# Side-chain chemistry at a nanobody interface with a stress-response barrel protein

Our target is a stress-response A/B barrel domain-containing protein from Ustilaginomycotina: MTITHIVSFRYANSVSEAERNKYFDELLALKHTCLRDGKPYIRALVGGCANTSPEGAGKGFDHTFVVTFASADDVKHYLETDDVHMEFASRVKPLLADAFIYDFETVEA

Our starting binder is a 115-residue nanobody: QLQLVESGGGLVQAGGSMRLSCAASRNIEYAELGWHRQAPGKQRELVAKIISTVINYADSVKGRFTISRDNTKNTVYLQMNSLKVEDTAVYYCAAIRGFSGTAYWGQGTQVTVSS

The site is largely helical, running from target Leu79 to Pro94, with Leu96 in a loop and Phe9, Ala99 and Ile101 on strands. The nanobody meets it with its binding loops, CDR1, CDR2 and CDR3. Numbering is sequential along each chain and follows no antibody scheme.

Every structure and outcome here is a computed prediction, untested by experiment. We compare each candidate with the working design, the best so far, and keep its replacements only if it does better. Replacements come in pairs, so we must be careful about crediting either one.

## 1. Y30N and R97N

We begin with Y30N in CDR1 and R97N in CDR3, and the modelled interface deteriorates sharply. In the starting binder, Tyr30 lies against target Asp83, Met86 and Glu87, while Arg97 touches target Glu80 and Met86 and hydrogen-bonds to the Glu80 backbone. Asparagine may be too short for these jobs, but the candidate cannot be placed reliably, so its contacts are unknown.

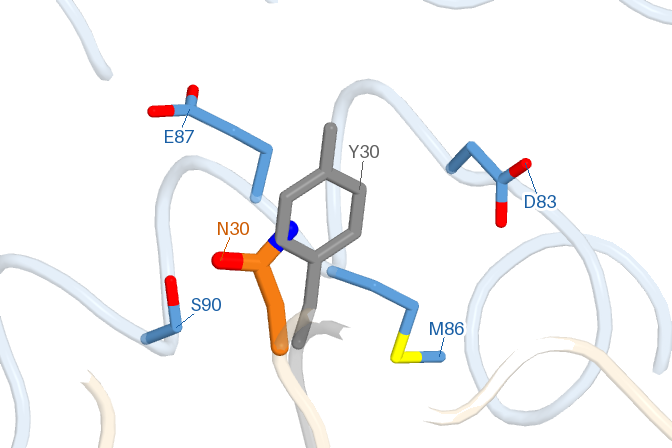
Y30N, overlaid on the earlier pose near target Asp83, Met86 and Glu87, with the old side chain gray, the new one orange and target residues blue. The close-ups each come from a single predicted structure, whose polar contacts are dashed; the description keeps to bonds found in a majority of the models.

## 2. Y30L and G98E

With Y30L and, in CDR3, G98E, the modelled interface again deteriorates greatly. Binder Gly98 normally makes a backbone hydrogen bond to target Lys93. Glutamate might crowd that spot, while leucine gives up the broad ring at position 30, though we have no trustworthy pose to check.

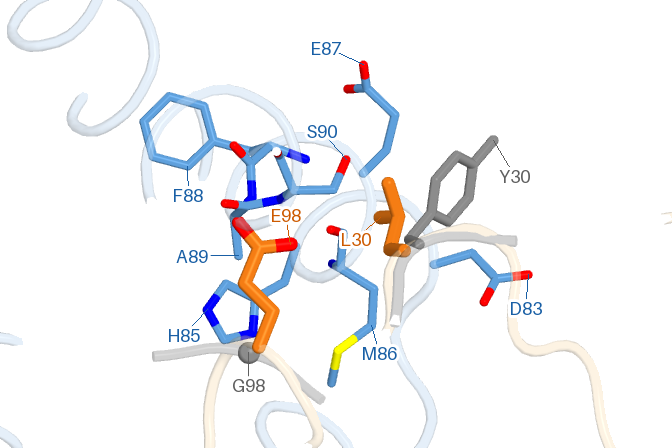
Y30L and G98E, overlaid on the earlier pose near target Asp83, Met86, Glu87 and Ala89.

## 3. Y30F and S100D

Now take Y30F with S100D in CDR3: the modelled interface deteriorates. Phenylalanine removes only the hydroxyl of binder Tyr30, and aspartate adds a charge where Ser100 just grazes target Ile101. The candidate's placement is uncertain, so contacts cannot tell us which matters.

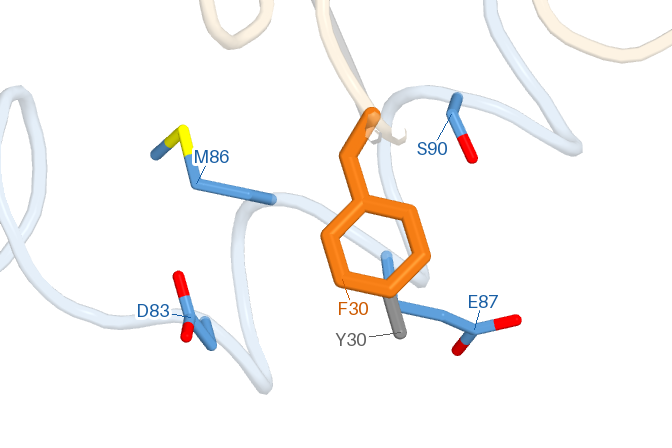
Y30F beside target Asp83, Met86, Glu87 and Ser90.

## 4. Y30M and R97S

The modelled interface deteriorates severely under Y30M and R97S. Flexible methionine replaces the ring lying on the target helix, and serine probably cannot match arginine's reach to the target Glu80 backbone. Once more, no dependable pose emerges.

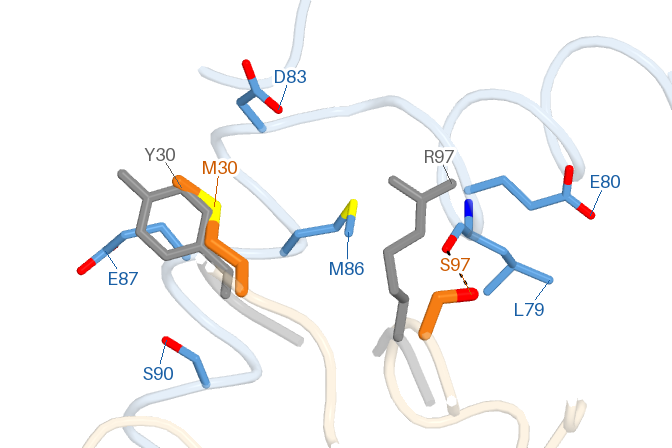
Y30M and R97S with target Glu80, Asp83, Met86 and Glu87.

## 5. Y30F and I51L

Pair Y30F with I51L in CDR2, and the modelled interface deteriorates. Binder Phe30 keeps tyrosine's partners, while Leu51 holds target Ser90 and Pro94 but lets go of Lys93. That lysine also loses its salt bridge to binder Glu32 and its hydrogen bond to Gly98, and binder Val54 leaves Pro94. These losses seem to outweigh a new hydrogen bond from binder Asn27 to target Asp83.

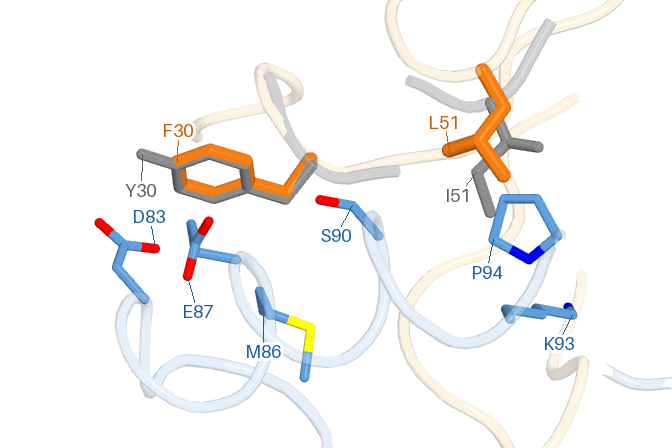
Y30F and I51L with target Met86, Glu87, Ser90, Lys93 and Pro94.

## 6. S52N and G101E

Next come S52N in CDR2 and G101E in CDR3, and the modelled interface improves greatly. Binder Asn52 rests on target Ser90 just as serine does, position 101 has no stable target contact before or after, and binder Phe99 loses target Phe88. The contacts don't explain the gain, although replacing a flexible glycine could steady CDR3. Both replacements enter the working design.

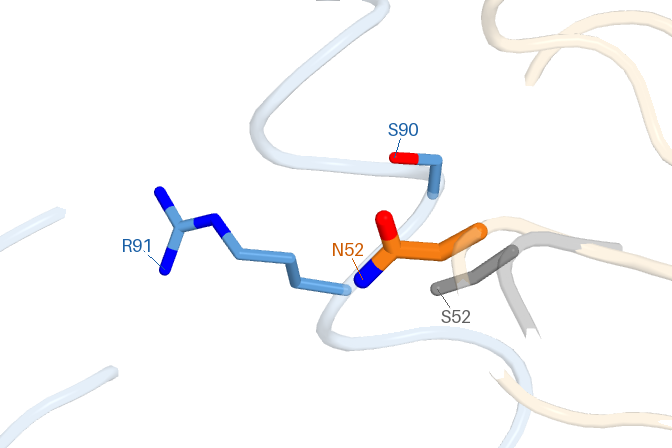
S52N beside target Ser90 and Arg91.

## 7. E32D and F99L

With E32D in CDR1 and F99L in CDR3, the modelled interface deteriorates sharply. Binder Asp32 preserves the salt bridge to target Lys93. Leu99 still reaches target Phe9 and Ile101 but loses Val92 and Leu96, and binder Tyr30 and Ile51 also shed contacts. Leucine may underfill this hydrophobic patch, or the shorter acid may strain the fit.

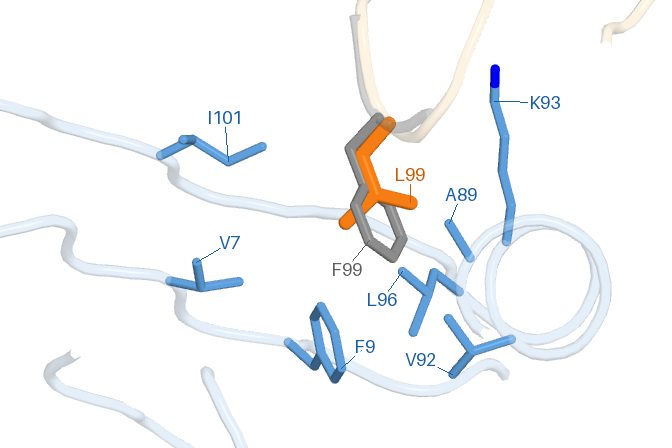
F99L among target Phe9, Val92, Lys93, Leu96 and Ile101.

## 8. N52D and S100D

This candidate carries N52D and S100D, and its modelled interface deteriorates greatly. Binder residue 52 leaves target Ser90, while residue 100 still only brushes target Lys93. The binder's Glu32 salt bridge disappears, and its Arg26 comes near the similarly charged target Lys76. Neither new acid forms a salt bridge, so the added charge may bring cost without reward.

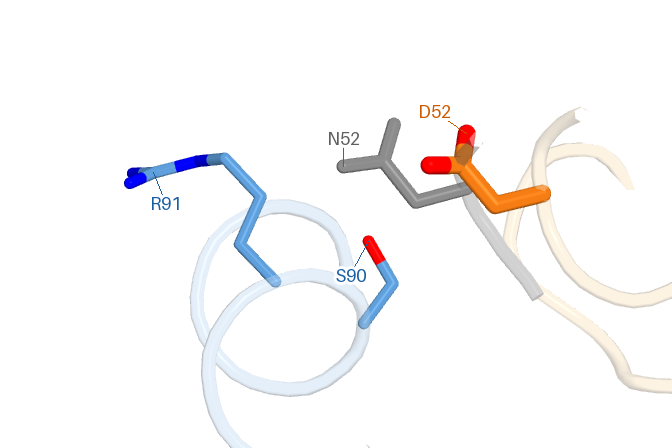
N52D next to target Ser90 and Arg91.

## 9. I51V and I96L

I51V, together with I96L in CDR3, leaves the modelled interface essentially unchanged. Binder Ile51 sits against target Ser90, Lys93 and Pro94, whereas the smaller valine only skims Pro94; binder residue 96 stays marginal. New hydrogen bonds, from binder Asn27 to target Asp83 and from Asn52 to the Ser90 backbone, may offset the lost packing. We keep neither replacement.

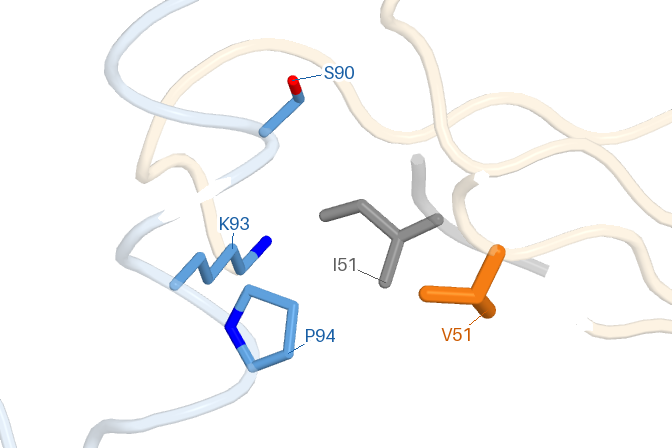
I51V with target Ser90, Lys93 and Pro94.

## 10. A31Y and I96F

When A31Y in CDR1 joins I96F, the modelled interface improves. Binder Ala31 has no lasting contact, but tyrosine reaches target Met86, and methionine is generally a good partner for an aromatic ring. Binder Phe96, like isoleucine, hardly meets target Lys93. Meanwhile, binder Arg97 gains a salt bridge to target Glu80 and a hydrogen bond to the Leu79 backbone, though Phe99 loses target Val92. The added contacts plausibly account for the gain, and both replacements go forward.

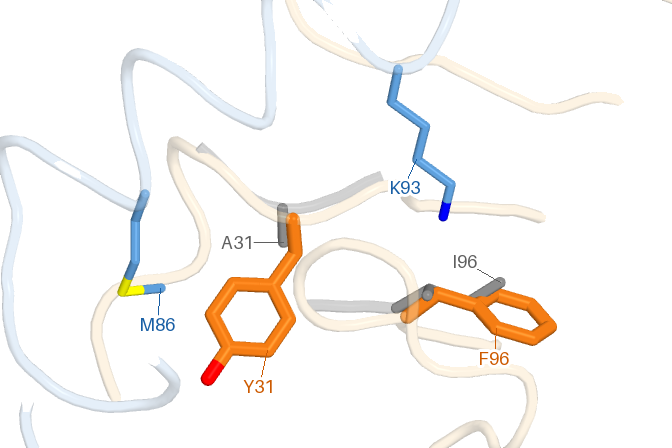
A31Y and I96F with target Met86 and Lys93.

## 11. R97T and G98Y

The modelled interface deteriorates steeply with R97T and G98Y. Binder Thr97 touches target Leu79 and Glu80 without arginine's hydrogen bond or salt bridge. Tyr98 lies against target Ala89, Ser90 and Lys93 but loses glycine's backbone bond. Extra packing, even with new hydrogen bonds from binder Tyr31 and Tyr104 to Glu80, apparently cannot compensate.

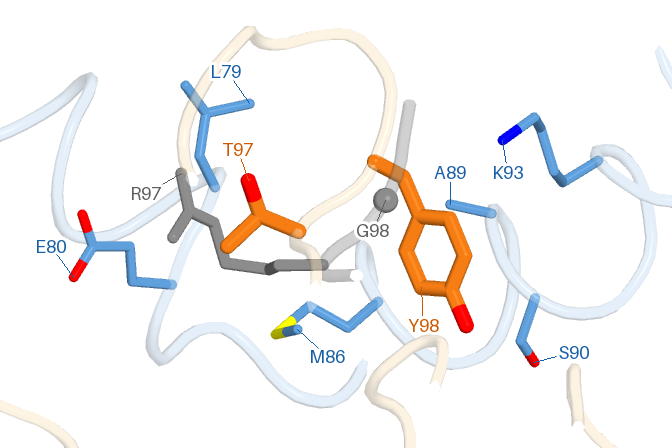
R97T and G98Y with target Leu79, Glu80, Ala89, Ser90 and Lys93.

## 12. I51L and N52V

Turn to I51L and N52V, where the modelled interface deteriorates greatly. Binder Leu51 keeps isoleucine's partners, but Val52 scarcely reaches target Ser90. The nanobody shifts, parting its Tyr30 from target Asp83 and breaking its Arg97 salt bridge. Side-chain shape in CDR2 may therefore influence how the other loops sit.

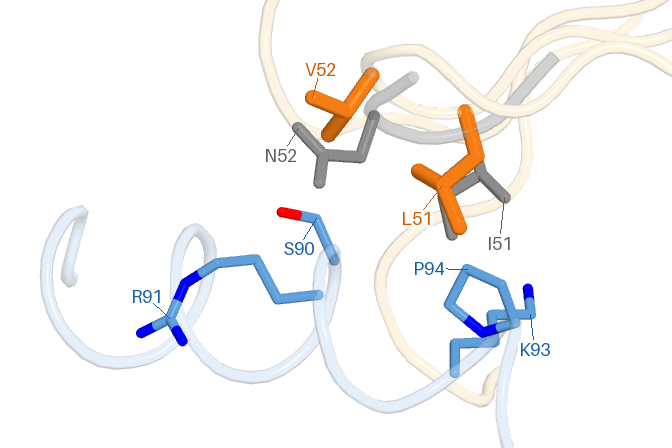
I51L and N52V beside target Ser90, Arg91, Lys93 and Pro94.

## 13. E32T and R97Y

Under E32T and R97Y, the modelled interface deteriorates severely. Binder Thr32 offers target Lys93 a hydrogen bond in place of a salt bridge. Tyr97 leans on target Leu79 and Glu80 but makes neither of arginine's polar interactions. Losing complementary charges is the likely cost.

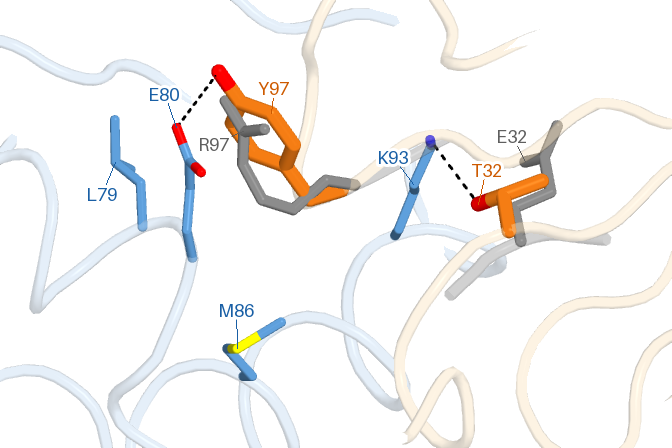
E32T and R97Y with target Leu79, Glu80, Met86 and Lys93.

## 14. F96D and S100W

Here we have F96D and S100W, and the modelled interface deteriorates sharply. In the working design, both binder positions only graze target Lys93. A charge at 96 or a bulky ring at 100 might distort CDR3, but without a reliable pose that remains conjecture.

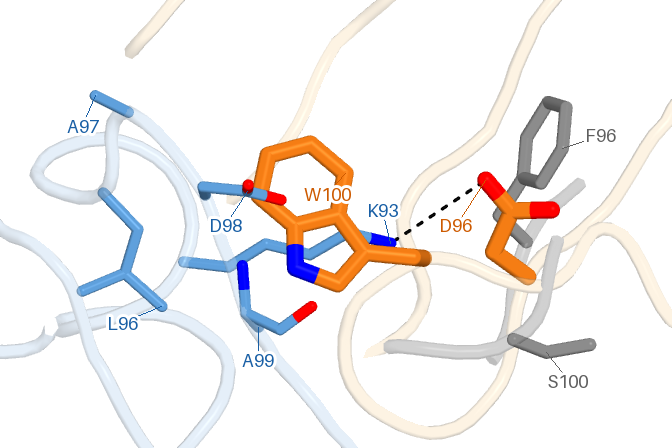
F96D and S100W near target Lys93, Leu96, Asp98 and Ala99.

## 15. I51M and G98Q

Combine I51M with G98Q, and the modelled interface deteriorates greatly. Binder Met51 keeps target Lys93 and Pro94 but loses Ser90. Gln98 trades the backbone bond to Lys93 for contact with target Ala89 and Ser90, and neighbouring Arg97 loses its bond to target Leu79. A side chain at 98 may be displacing the loop.

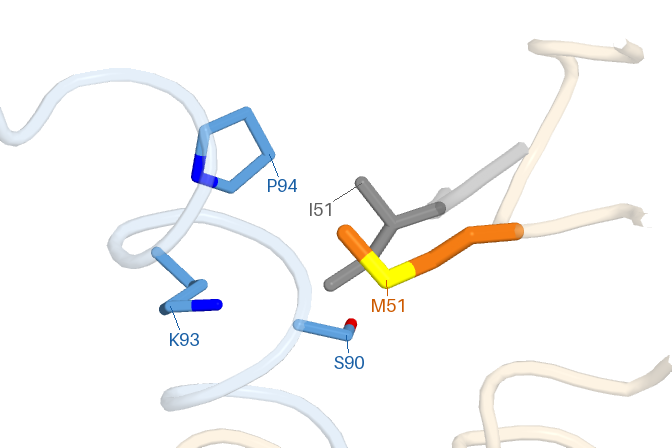
I51M beside target Ser90, Lys93 and Pro94.

## 16. Y30R and G98S

The modelled interface deteriorates with Y30R and G98S. Binder Arg30 forms a salt bridge to target Asp83 and retains Met86 and Glu87, though not Ser90. Ser98 keeps the backbone bond to target Lys93, yet binder Arg97 again loses its bond to Leu79. Notice that a new salt bridge does not guarantee a better prediction.

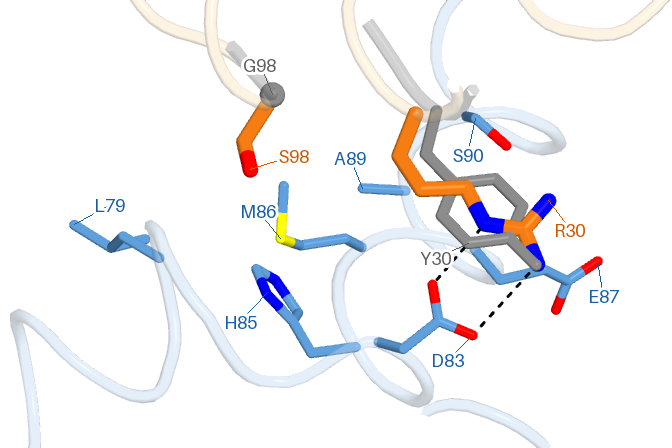
Y30R and G98S with target Leu79, Asp83, Met86, Glu87 and Ser90.

## 17. N52S and F96I

With N52S and F96I, both restoring starting residues, the modelled interface improves. Binder Ser52 touches target Arg91 as well as Ser90, while Ile96 remains at the fringe of Lys93. Binder Arg97 adds target Met86, and Phe99 exchanges target Ala89 for Ala99. The smaller side chains may let the loops settle more closely, and we keep both.

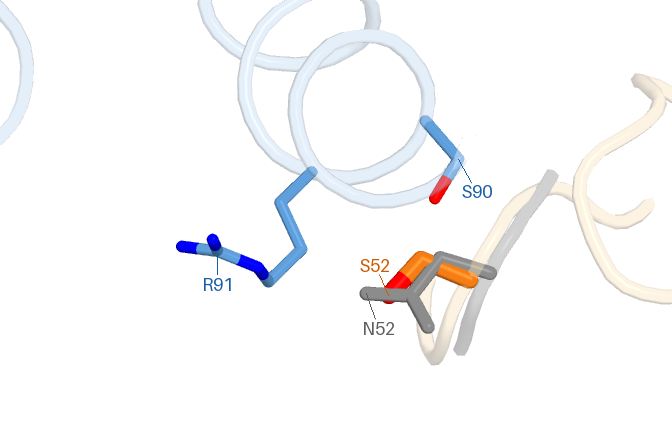
N52S beside target Ser90 and Arg91.

## The resulting design

Candidate 17 is the best overall: QLQLVESGGGLVQAGGSMRLSCAASRNIEYYELGWHRQAPGKQRELVAKIISTVINYADSVKGRFTISRDNTKNTVYLQMNSLKVEDTAVYYCAAIRGFSETAYWGQGTQVTVSS

Its modelled interface is confidently predicted and greatly improved over the start. Only A31Y and G101E distinguish the two sequences, so that pair suffices for the overall gain, although neither is examined alone.

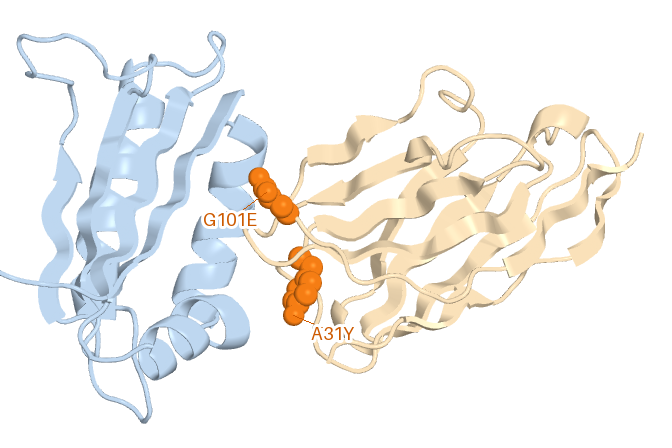
The whole final complex, with the target pale blue, the binder pale orange and the side chains from A31Y and G101E as orange spheres.

## What this target wants from a binder

The predictions favor complementary charges: glutamate at binder position 32 for target Lys93, and arginine at 97 for target Glu80 and the Leu79 backbone. They favor aromatic rings too, with binder Tyr30 and Tyr31 around target Met86, and binder Phe99 against the hydrophobic patch of target Phe9, Leu96, Ala99 and Ile101.

In CDR2, the preferred arrangement puts hydrophobic Ile51 and Val54 on target Pro94 and a small serine at 52 beside target Ser90 and Arg91. In CDR3, it keeps glycine at 98, bonded through its backbone to Lys93, and glutamate at 101, whose contribution is probably indirect.

Bearing in mind that the evidence comes from pairs, the predictions discourage side chains at binder position 98, replacing Tyr30, Glu32, Arg97 or Phe99, leucine or methionine at 51, and aspartate at 52, 96 or 100. They favor adding packing while leaving the existing salt bridges and backbone hydrogen bonding in place.